The binder covers a patch of acyl carrier protein from Bacillales where helical segments meet a loop. Isoleucine, proline, phenylalanine and alanine give this surface a nonpolar character, with charged and polar residues around them.

The target sequence: MVIQSNMSPKAIIDVWEITIPIFAKFNVPITDKALESNVDSEILLGLLAELNTAVGSSSVTCIEGG

The starting design, an 84-residue minibinder: SELMKKKLRRIARNAMLEYRKQNPEFMKPGDDPKIIARFMLVMIKQGRYVSEKDLEIIKKMSDKEIKEMLLEVAKEILEEIKNQ

Predicted complex (target, then binder):
Amino acid sequence: MVIQSNMSPKAIIDVWEITIPIFAKFNVPITDKALESNVDSEILLGLLAELNTAVGSSSVTCIEGG
Amino acid sequence: SELMKKKLRRIARNAMLEYRKQNPEFMKPGDDPKIIARFMLVMIKQGRYVSEKDLEIIKKMSDKEIKEMLLEVAKEILEEIKNQ
């Protein structure tokens, strides 16, 4: 996974603007604190899954036939 | 228009300050105003931290116009915080 729990929302958004709506959806404060320090462990895995899906799906998806 | 820009500026400032009240780690000295503007654009477009009246104004404006004003306001607020 490209996005890891020791990263902060601010650092993640700086690289991947597309993640902003996901942080809004999960009501995660936009801080410089690591996700693992600020996000409830019950939702952290789901949050990381959505974040990593967004950055993977936001890349050029391009090659359907190949 | 200058009138719409003044309204947008007030909307942007109010939204950022309201978000900051609930999220005190938001907007610290040294933060990147571009990131702040991008985040607040999403909040405002969802109708969060803005009145229904002000959301109607937001809906009439382009994302580019709103983002540019958010950037200007974020820079202003960061300077105010730095000077406190």
């Amino acid at each position: 996974m490209v996005i890891q729990s020791n990263m902060s929302p601010k650092a993640i958004i700086d690289v991947w603007e597309i993640t902003i709506p996901i942080f809004a959806k999960f009501n995660v404060p936009i801080t410089d604190k690591a996700l693992e320090s600020n996000v409830d462990s019950e939702i952290l895995l789901g949050l990381l899954a959505e974040l990593n899906t967004a950055v993977g799906s936001s890349s050029v998806t391009c090659i359907e036939g190949g | 228009s200058e009138l719409m820009k003044k309204k947008l500026r007030r909307i942007a400032r109010n939204a950022m300050l309201e978000y900051r009240k609930q999220n005190p780690e938001f907007m610290k000295p040294g933060d990147d105003p571009k990131i702040i503007a991008r985040f607040m654009l999403v909040m405002i477009k969802q109708g969060r931290y803005v009145s229904e009246k002000d959301l109607e104004i937001i809906k009439k404006m382009s994302d580019k116009e709103i983002k540019e004003m958010l950037l200007e306001v974020a820079k202003e607020i960061l300077e105010e915080i730095k000077n406190q």

Every structure and every effect on binding described here comes from computation, and none from measurement. Each variant is made from the best design so far, called the template, and compared with it. Residues belong to the binder unless marked as the target's.

Y19, on the first helix, only grazes target P29 and I30. Is the Y19→D variant predicted to improve on the template?

Prediction: No, it is a step backward. No reliable bound arrangement emerges, so there are no new contacts to inspect. The ring may shelter this nonpolar stretch of loop in a way that a short, charged aspartate cannot.

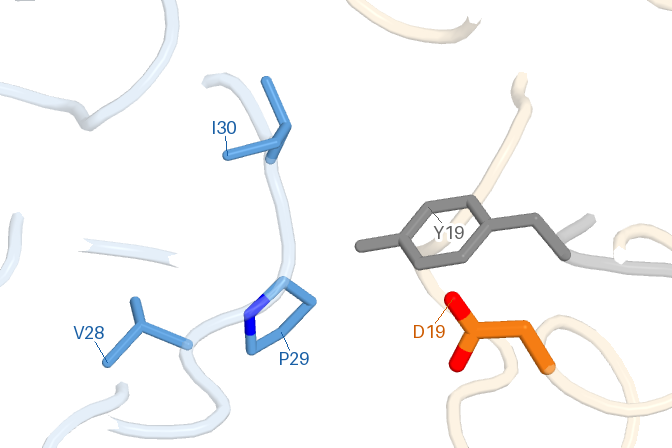
Y19→D near target V28, P29 and I30, with the old side chain gray, the new one orange and target residues blue. In every panel, a dashed line is a polar contact in that particular model; the text follows the consensus of the predictions, so the two can differ.

The loop residue D31 forms a salt bridge with target K10. How would D31→K change the interaction?

Prediction: Its strength likely wouldn't change. The binder shifts, leaving K31 brushing target I30 and T31. E25 and K28 lose their polar links, while F39 trades target I20 for F23 and A24, and R38 reaches target I20. The new packing may offset the losses.

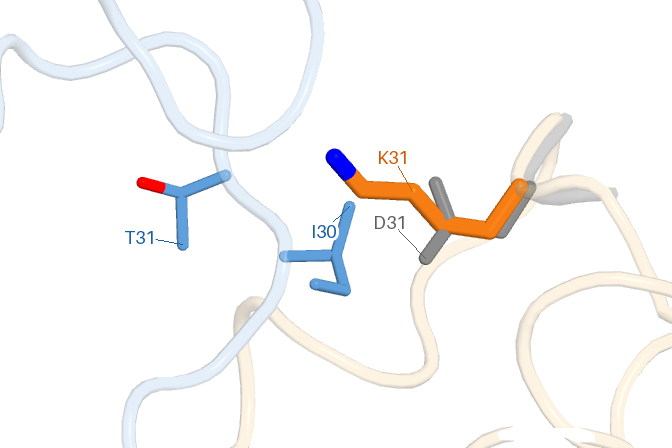
D31→K beside target I30 and T31, with the old binder laid onto the new pose.

On the second helix, R38 makes a salt bridge with target E17, and F39 rests against target I20 and I30. Do R38→K and F39→L together make the binder stick better?

Prediction: No, they make binding worse, and the complex cannot be placed with confidence. Charge and nonpolar character are preserved, which suggests that shape matters, but the pair does not separate the two swaps.

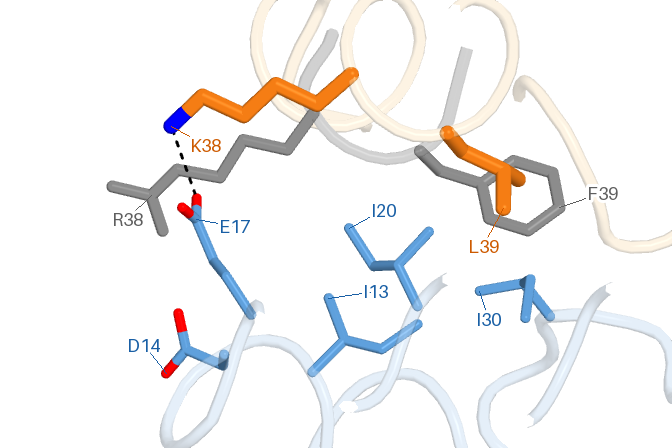
R38→K and F39→L among target I13, D14, E17, I20 and I30.

Now take F39→L alone, replacing the ring that lies on target I20 and I30. Does this variant lose or gain affinity?

Prediction: It loses affinity, again without a dependable pose. The leucine swap is enough to do harm, probably because a smaller, branched side chain cannot reproduce the broad face of a ring.

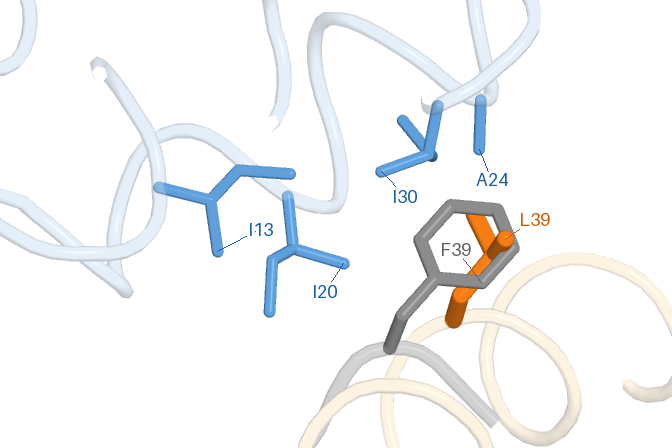
F39→L with target I13, I20, A24 and I30.

Another phenylalanine, F26, sits in a loop and leans on target I30. Does the F26→L variant retain less affinity than the template?

Prediction: No, it retains about the same. L26 meets target T31, Y19 and N23 settle on target P29, and I35 reaches target I20. E25 loses a hydrogen bond and R38 some packing, so gains and losses appear to balance.

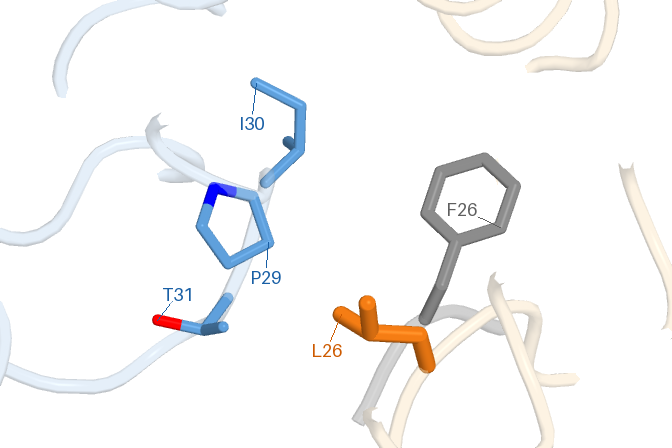
F26→L next to target P29, I30 and T31.

Y19 skims target P29 and I30, while F39 presses on target I20 and I30. Is Y19→I with F39→L expected to be an improvement?

Prediction: No, it is a large step backward, with no trustworthy pose. The drop exceeds that of F39→L alone, suggesting that the tyrosine contributes more here than its light contact implies.

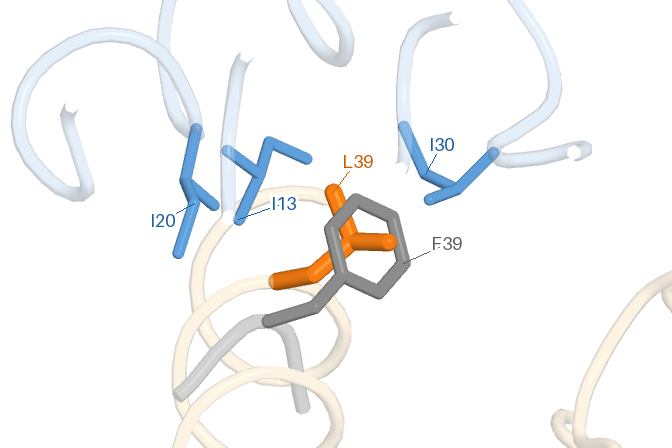
The F39→L swap of this pair, near target I13, I20 and I30.

Back in the loop, F26 touches target I30 and D31 pairs with target K10. How would F26→I with D31→Y change the interaction?

Prediction: It would weaken it, leaving the binder's placement uncertain. Each position has tolerated a different swap, so the cost may lie in these particular side chains or in changing both at once.

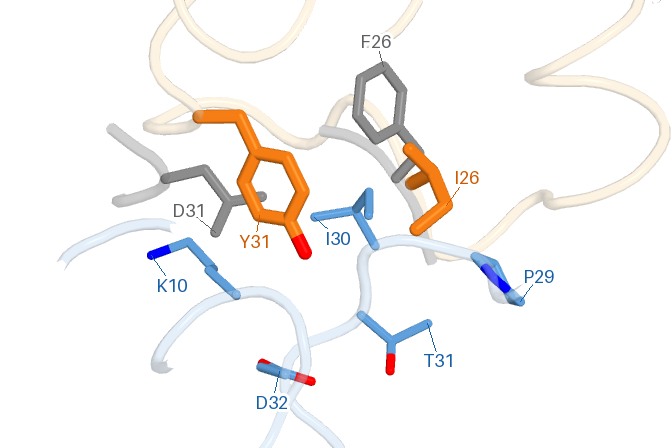
F26→I and D31→Y with target K10, P29, I30, T31 and D32.

V42, on the second helix, sits against target I20 and P21. Does V42→E make the binder stick better?

Prediction: Yes, it improves binding greatly. The binder shifts, and E42 lies against target P21 and A24. Y19 gains a hydrogen bond to target N27 and joins N23 on target P29, while E25 loses its bond to target K10 and R38 its packing on target E17. Glutamate's methylene groups can cover nonpolar surface, and its charge may suit nearby target K25. This variant becomes the template.

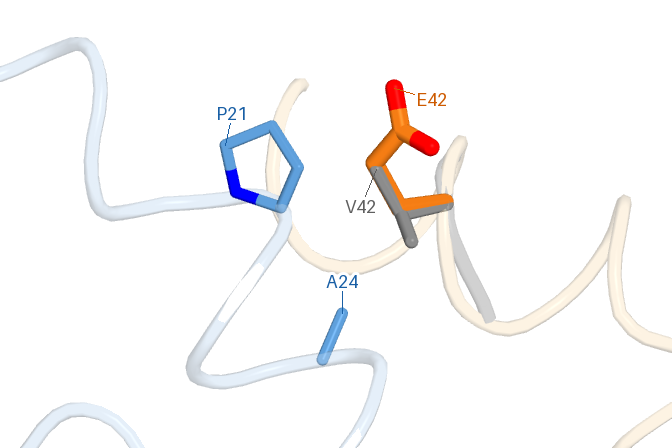
V42→E at target P21 and A24, with the old binder laid onto the new pose.

In this template, the loop residue N23 touches target P29, and R38 lies on target I20. Does N23→H with R38→T lose or gain affinity?

Prediction: It loses affinity. Both new residues keep the same partners, and I35 even adds target I30, so the contacts do not explain the decline.

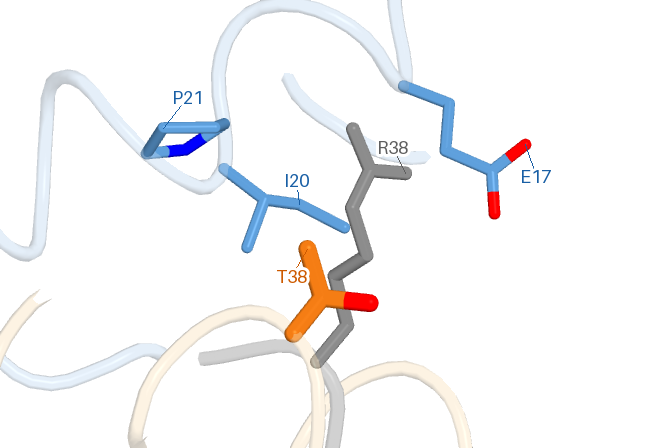
The R38→T swap of this pair, near target E17, I20 and P21.

M43, on the second helix, covers target A24. Does the M43→H variant retain less affinity than the template?

Prediction: Yes, much less. H43 touches target A24 and N27, but Y19 loses its hydrogen bond to target N27, and both Y19 and N23 lose their packing on target P29. In this setting, the rigid, polar ring may disturb its neighbours without enough in return.

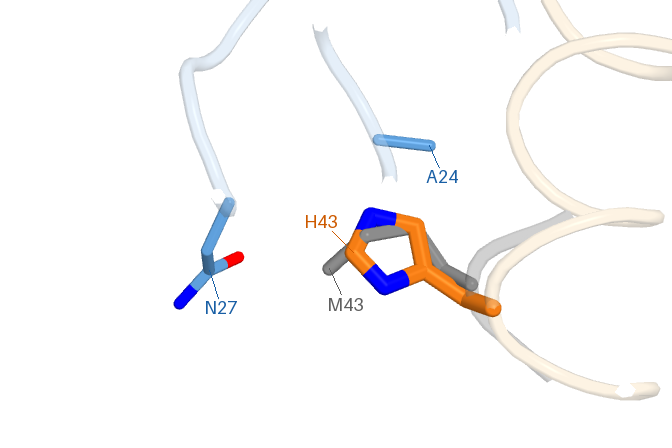
M43→H beside target A24 and N27.

F39 now nestles among target F23, A24, V28 and I30. Is F39→Y predicted to improve on the template?

Prediction: No, it is a long step backward. Y39 keeps those partners, adds target I20 and hydrogen-bonds to the backbone of target V28. However, Y19 loses its bond to target N27, and E25 leaves target K33. Fitting a hydroxyl into this nonpolar site probably costs more than the new bond repays.

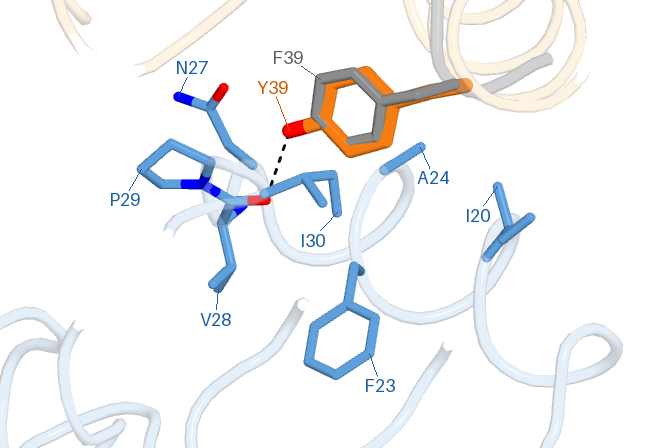
F39→Y among target I20, F23, A24, N27, V28, P29 and I30.

N23 rests on target P29 and M43 on target A24. How would N23→H with M43→H change the interaction?

Prediction: It would weaken it sharply. The histidines keep those contacts, but Y19's bond to target N27 and E25's packing on target T31 disappear. The result resembles M43→H alone, so H23 appears to offer no rescue.

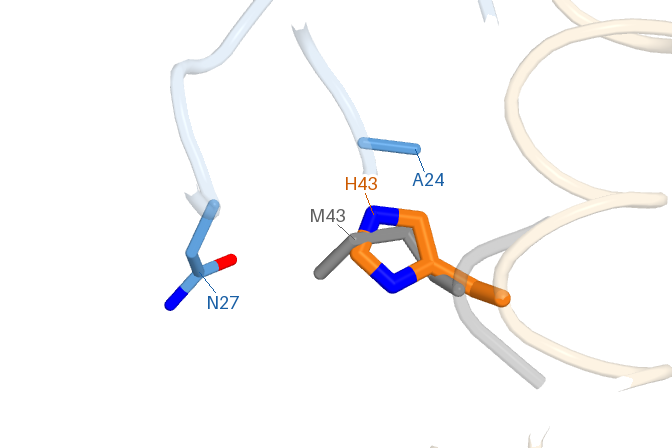
The M43→H swap of this pair, with target A24 and N27.

The loop residue K28 has no lasting contact with the target in this template. Does K28→Q make the binder stick better?

Prediction: No, binding stays roughly where it was. Q28 finds no steady partner either, as befits a position off the interface. E25 is no longer close to the like-charged target D32, but this brings no evident benefit.

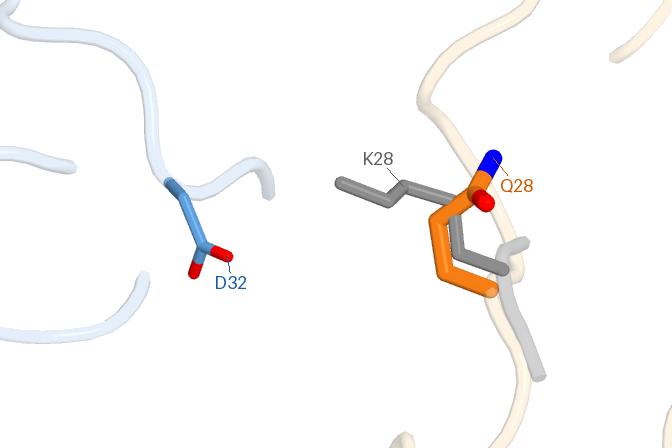
K28→Q shown with target D32.

R38 contacts target I20, and F39 contacts target F23, A24, V28 and I30. Does R38→T with F39→Y lose or gain affinity?

Prediction: It loses affinity. T38 stays on target I20, and Y39 again bonds to the backbone of target V28, while Y19 and N23 lose their hold on the target loop. The extra hydroxyl is a likely cause, given its effect alone.

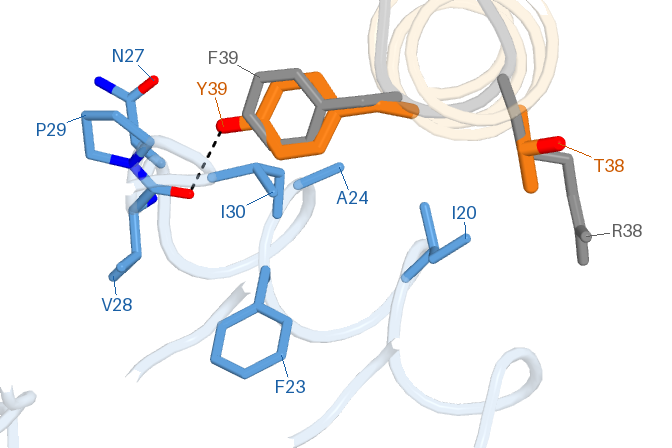
R38→T and F39→Y with target I20, F23, A24 and the loop from N27 to I30.

R38 leans on target I20, and M43 on target A24. Does the variant combining R38→T and M43→H retain less affinity than the template?

Prediction: No, it holds more. T38 spans target I20 and P21, and H43 spans target A24 and N27, although Y19 and N23 lose the same contacts as with M43→H alone. Adding R38→T thus turns a damaging swap into a net gain. Perhaps the shorter threonine lets the helix sit in a way that suits histidine. Both swaps enter the template.

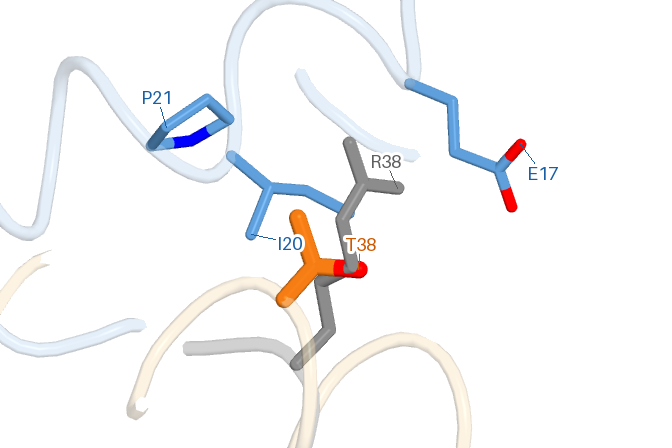
The R38→T swap of this variant, beside target E17, I20 and P21.

N23 now only brushes target P29, while I35, on the second helix, touches target I13 and I20. Is N23→H with I35→V predicted to be an improvement?

Prediction: Yes, it is. H23 makes fuller contact with target P29, and the smaller V35 keeps both partners. Histidine's ring lying against proline is a plausible reason, though neither swap is tested alone. Both are carried forward.

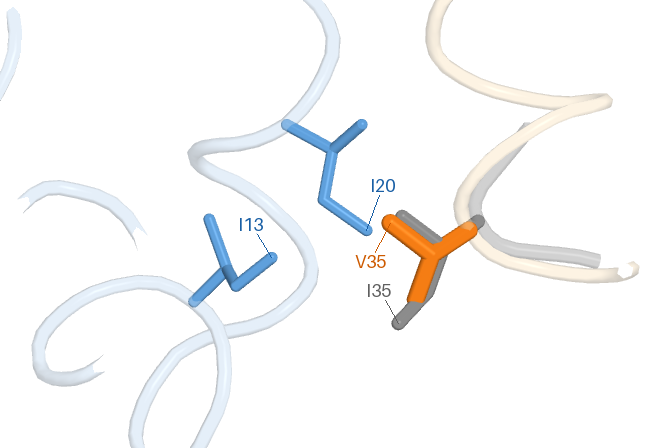
The I35→V swap of this pair, with target I13 and I20.

E42 lies along target P21, A24 and K25. R48, in a loop, hydrogen-bonds to the backbone of target A24 and K25 and touches target N27. How would E42→L with R48→M change the interaction?

Prediction: It would weaken it severely, and no convincing pose remains. Methionine cannot donate arginine's hydrogen bonds, and leucine has no charge to complement target K25. Either loss, or both, could be responsible.

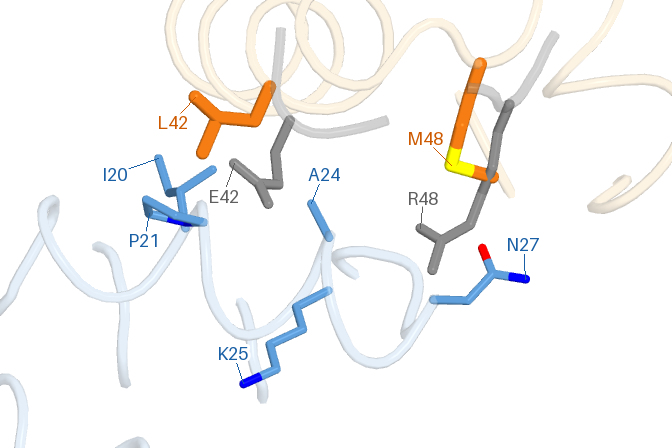
E42→L and R48→M near target I20, P21, A24, K25 and N27.

F39 fits among target I20, F23, A24 and I30. Does F39→I make the binder stick better?

Prediction: No, it makes binding far worse. I39 keeps only target I30, and V35 loses target I13, although E25 picks up target T31. The branched side chain seems too short to span the surface that the ring covers.

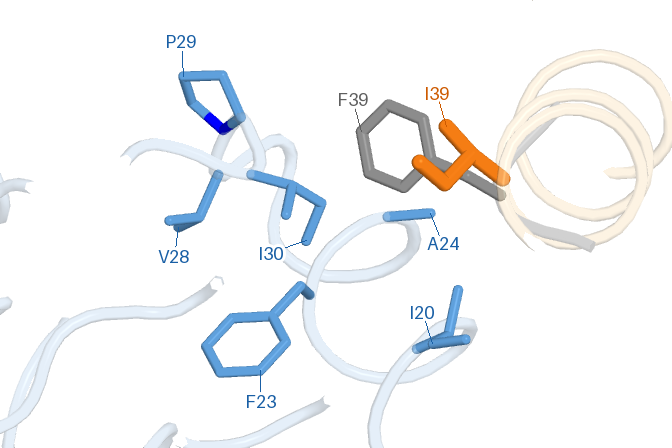
F39→I among target I20, F23, A24, V28, P29 and I30.

The best design overall carries N23→H, I35→V, R38→T, V42→E and M43→H. Its interface is modelled with confidence, and it is predicted to bind far better than the starting design.

Its sequence: SELMKKKLRRIARNAMLEYRKQHPEFMKPGDDPKVIATFMLEHIKQGRYVSEKDLEIIKKMSDKEIKEMLLEVAKEILEEIKNQ

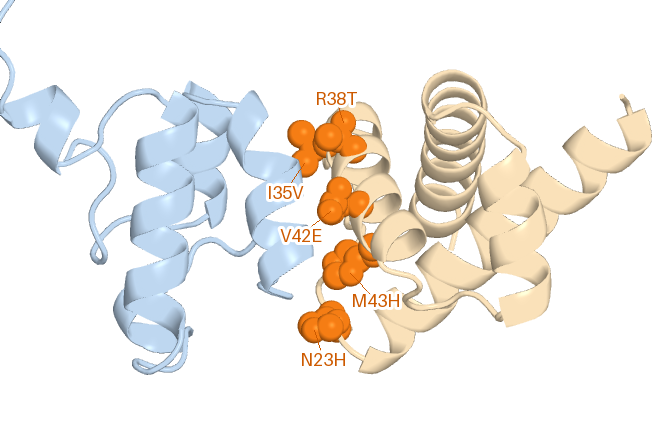
The whole final complex, with the target pale blue, the binder pale orange and side chains that differ from the start as orange spheres.

What, then, does this target want from a binder? The predictions favor a helix laid across its nonpolar patch, with phenylalanine at position 39 reaching target I20, F23, A24 and I30. They favor glutamate over valine at 42, alongside target P21, A24 and K25, the only swap to bring a gain on its own. Compact side chains at 35 and 38 cover target I13, I20 and P21, and histidine at 43 meets target A24 and N27, but is favored only with threonine at 38. From the loops, histidine at 23 rests on target P29, and arginine at 48 donates hydrogen bonds to the target backbone.

The predictions argue against leucine, isoleucine or tyrosine at 39, against making 42 and 48 nonpolar together and, at least in the starting design, against aspartate at 19. Positions 26, 28 and 31 each tolerate the single swap tried there, without gain. Above all, the predictions favor side chains that fit together, since an added hydrogen bond can accompany a loss, and a swap that hurts alone can be part of a pair that helps.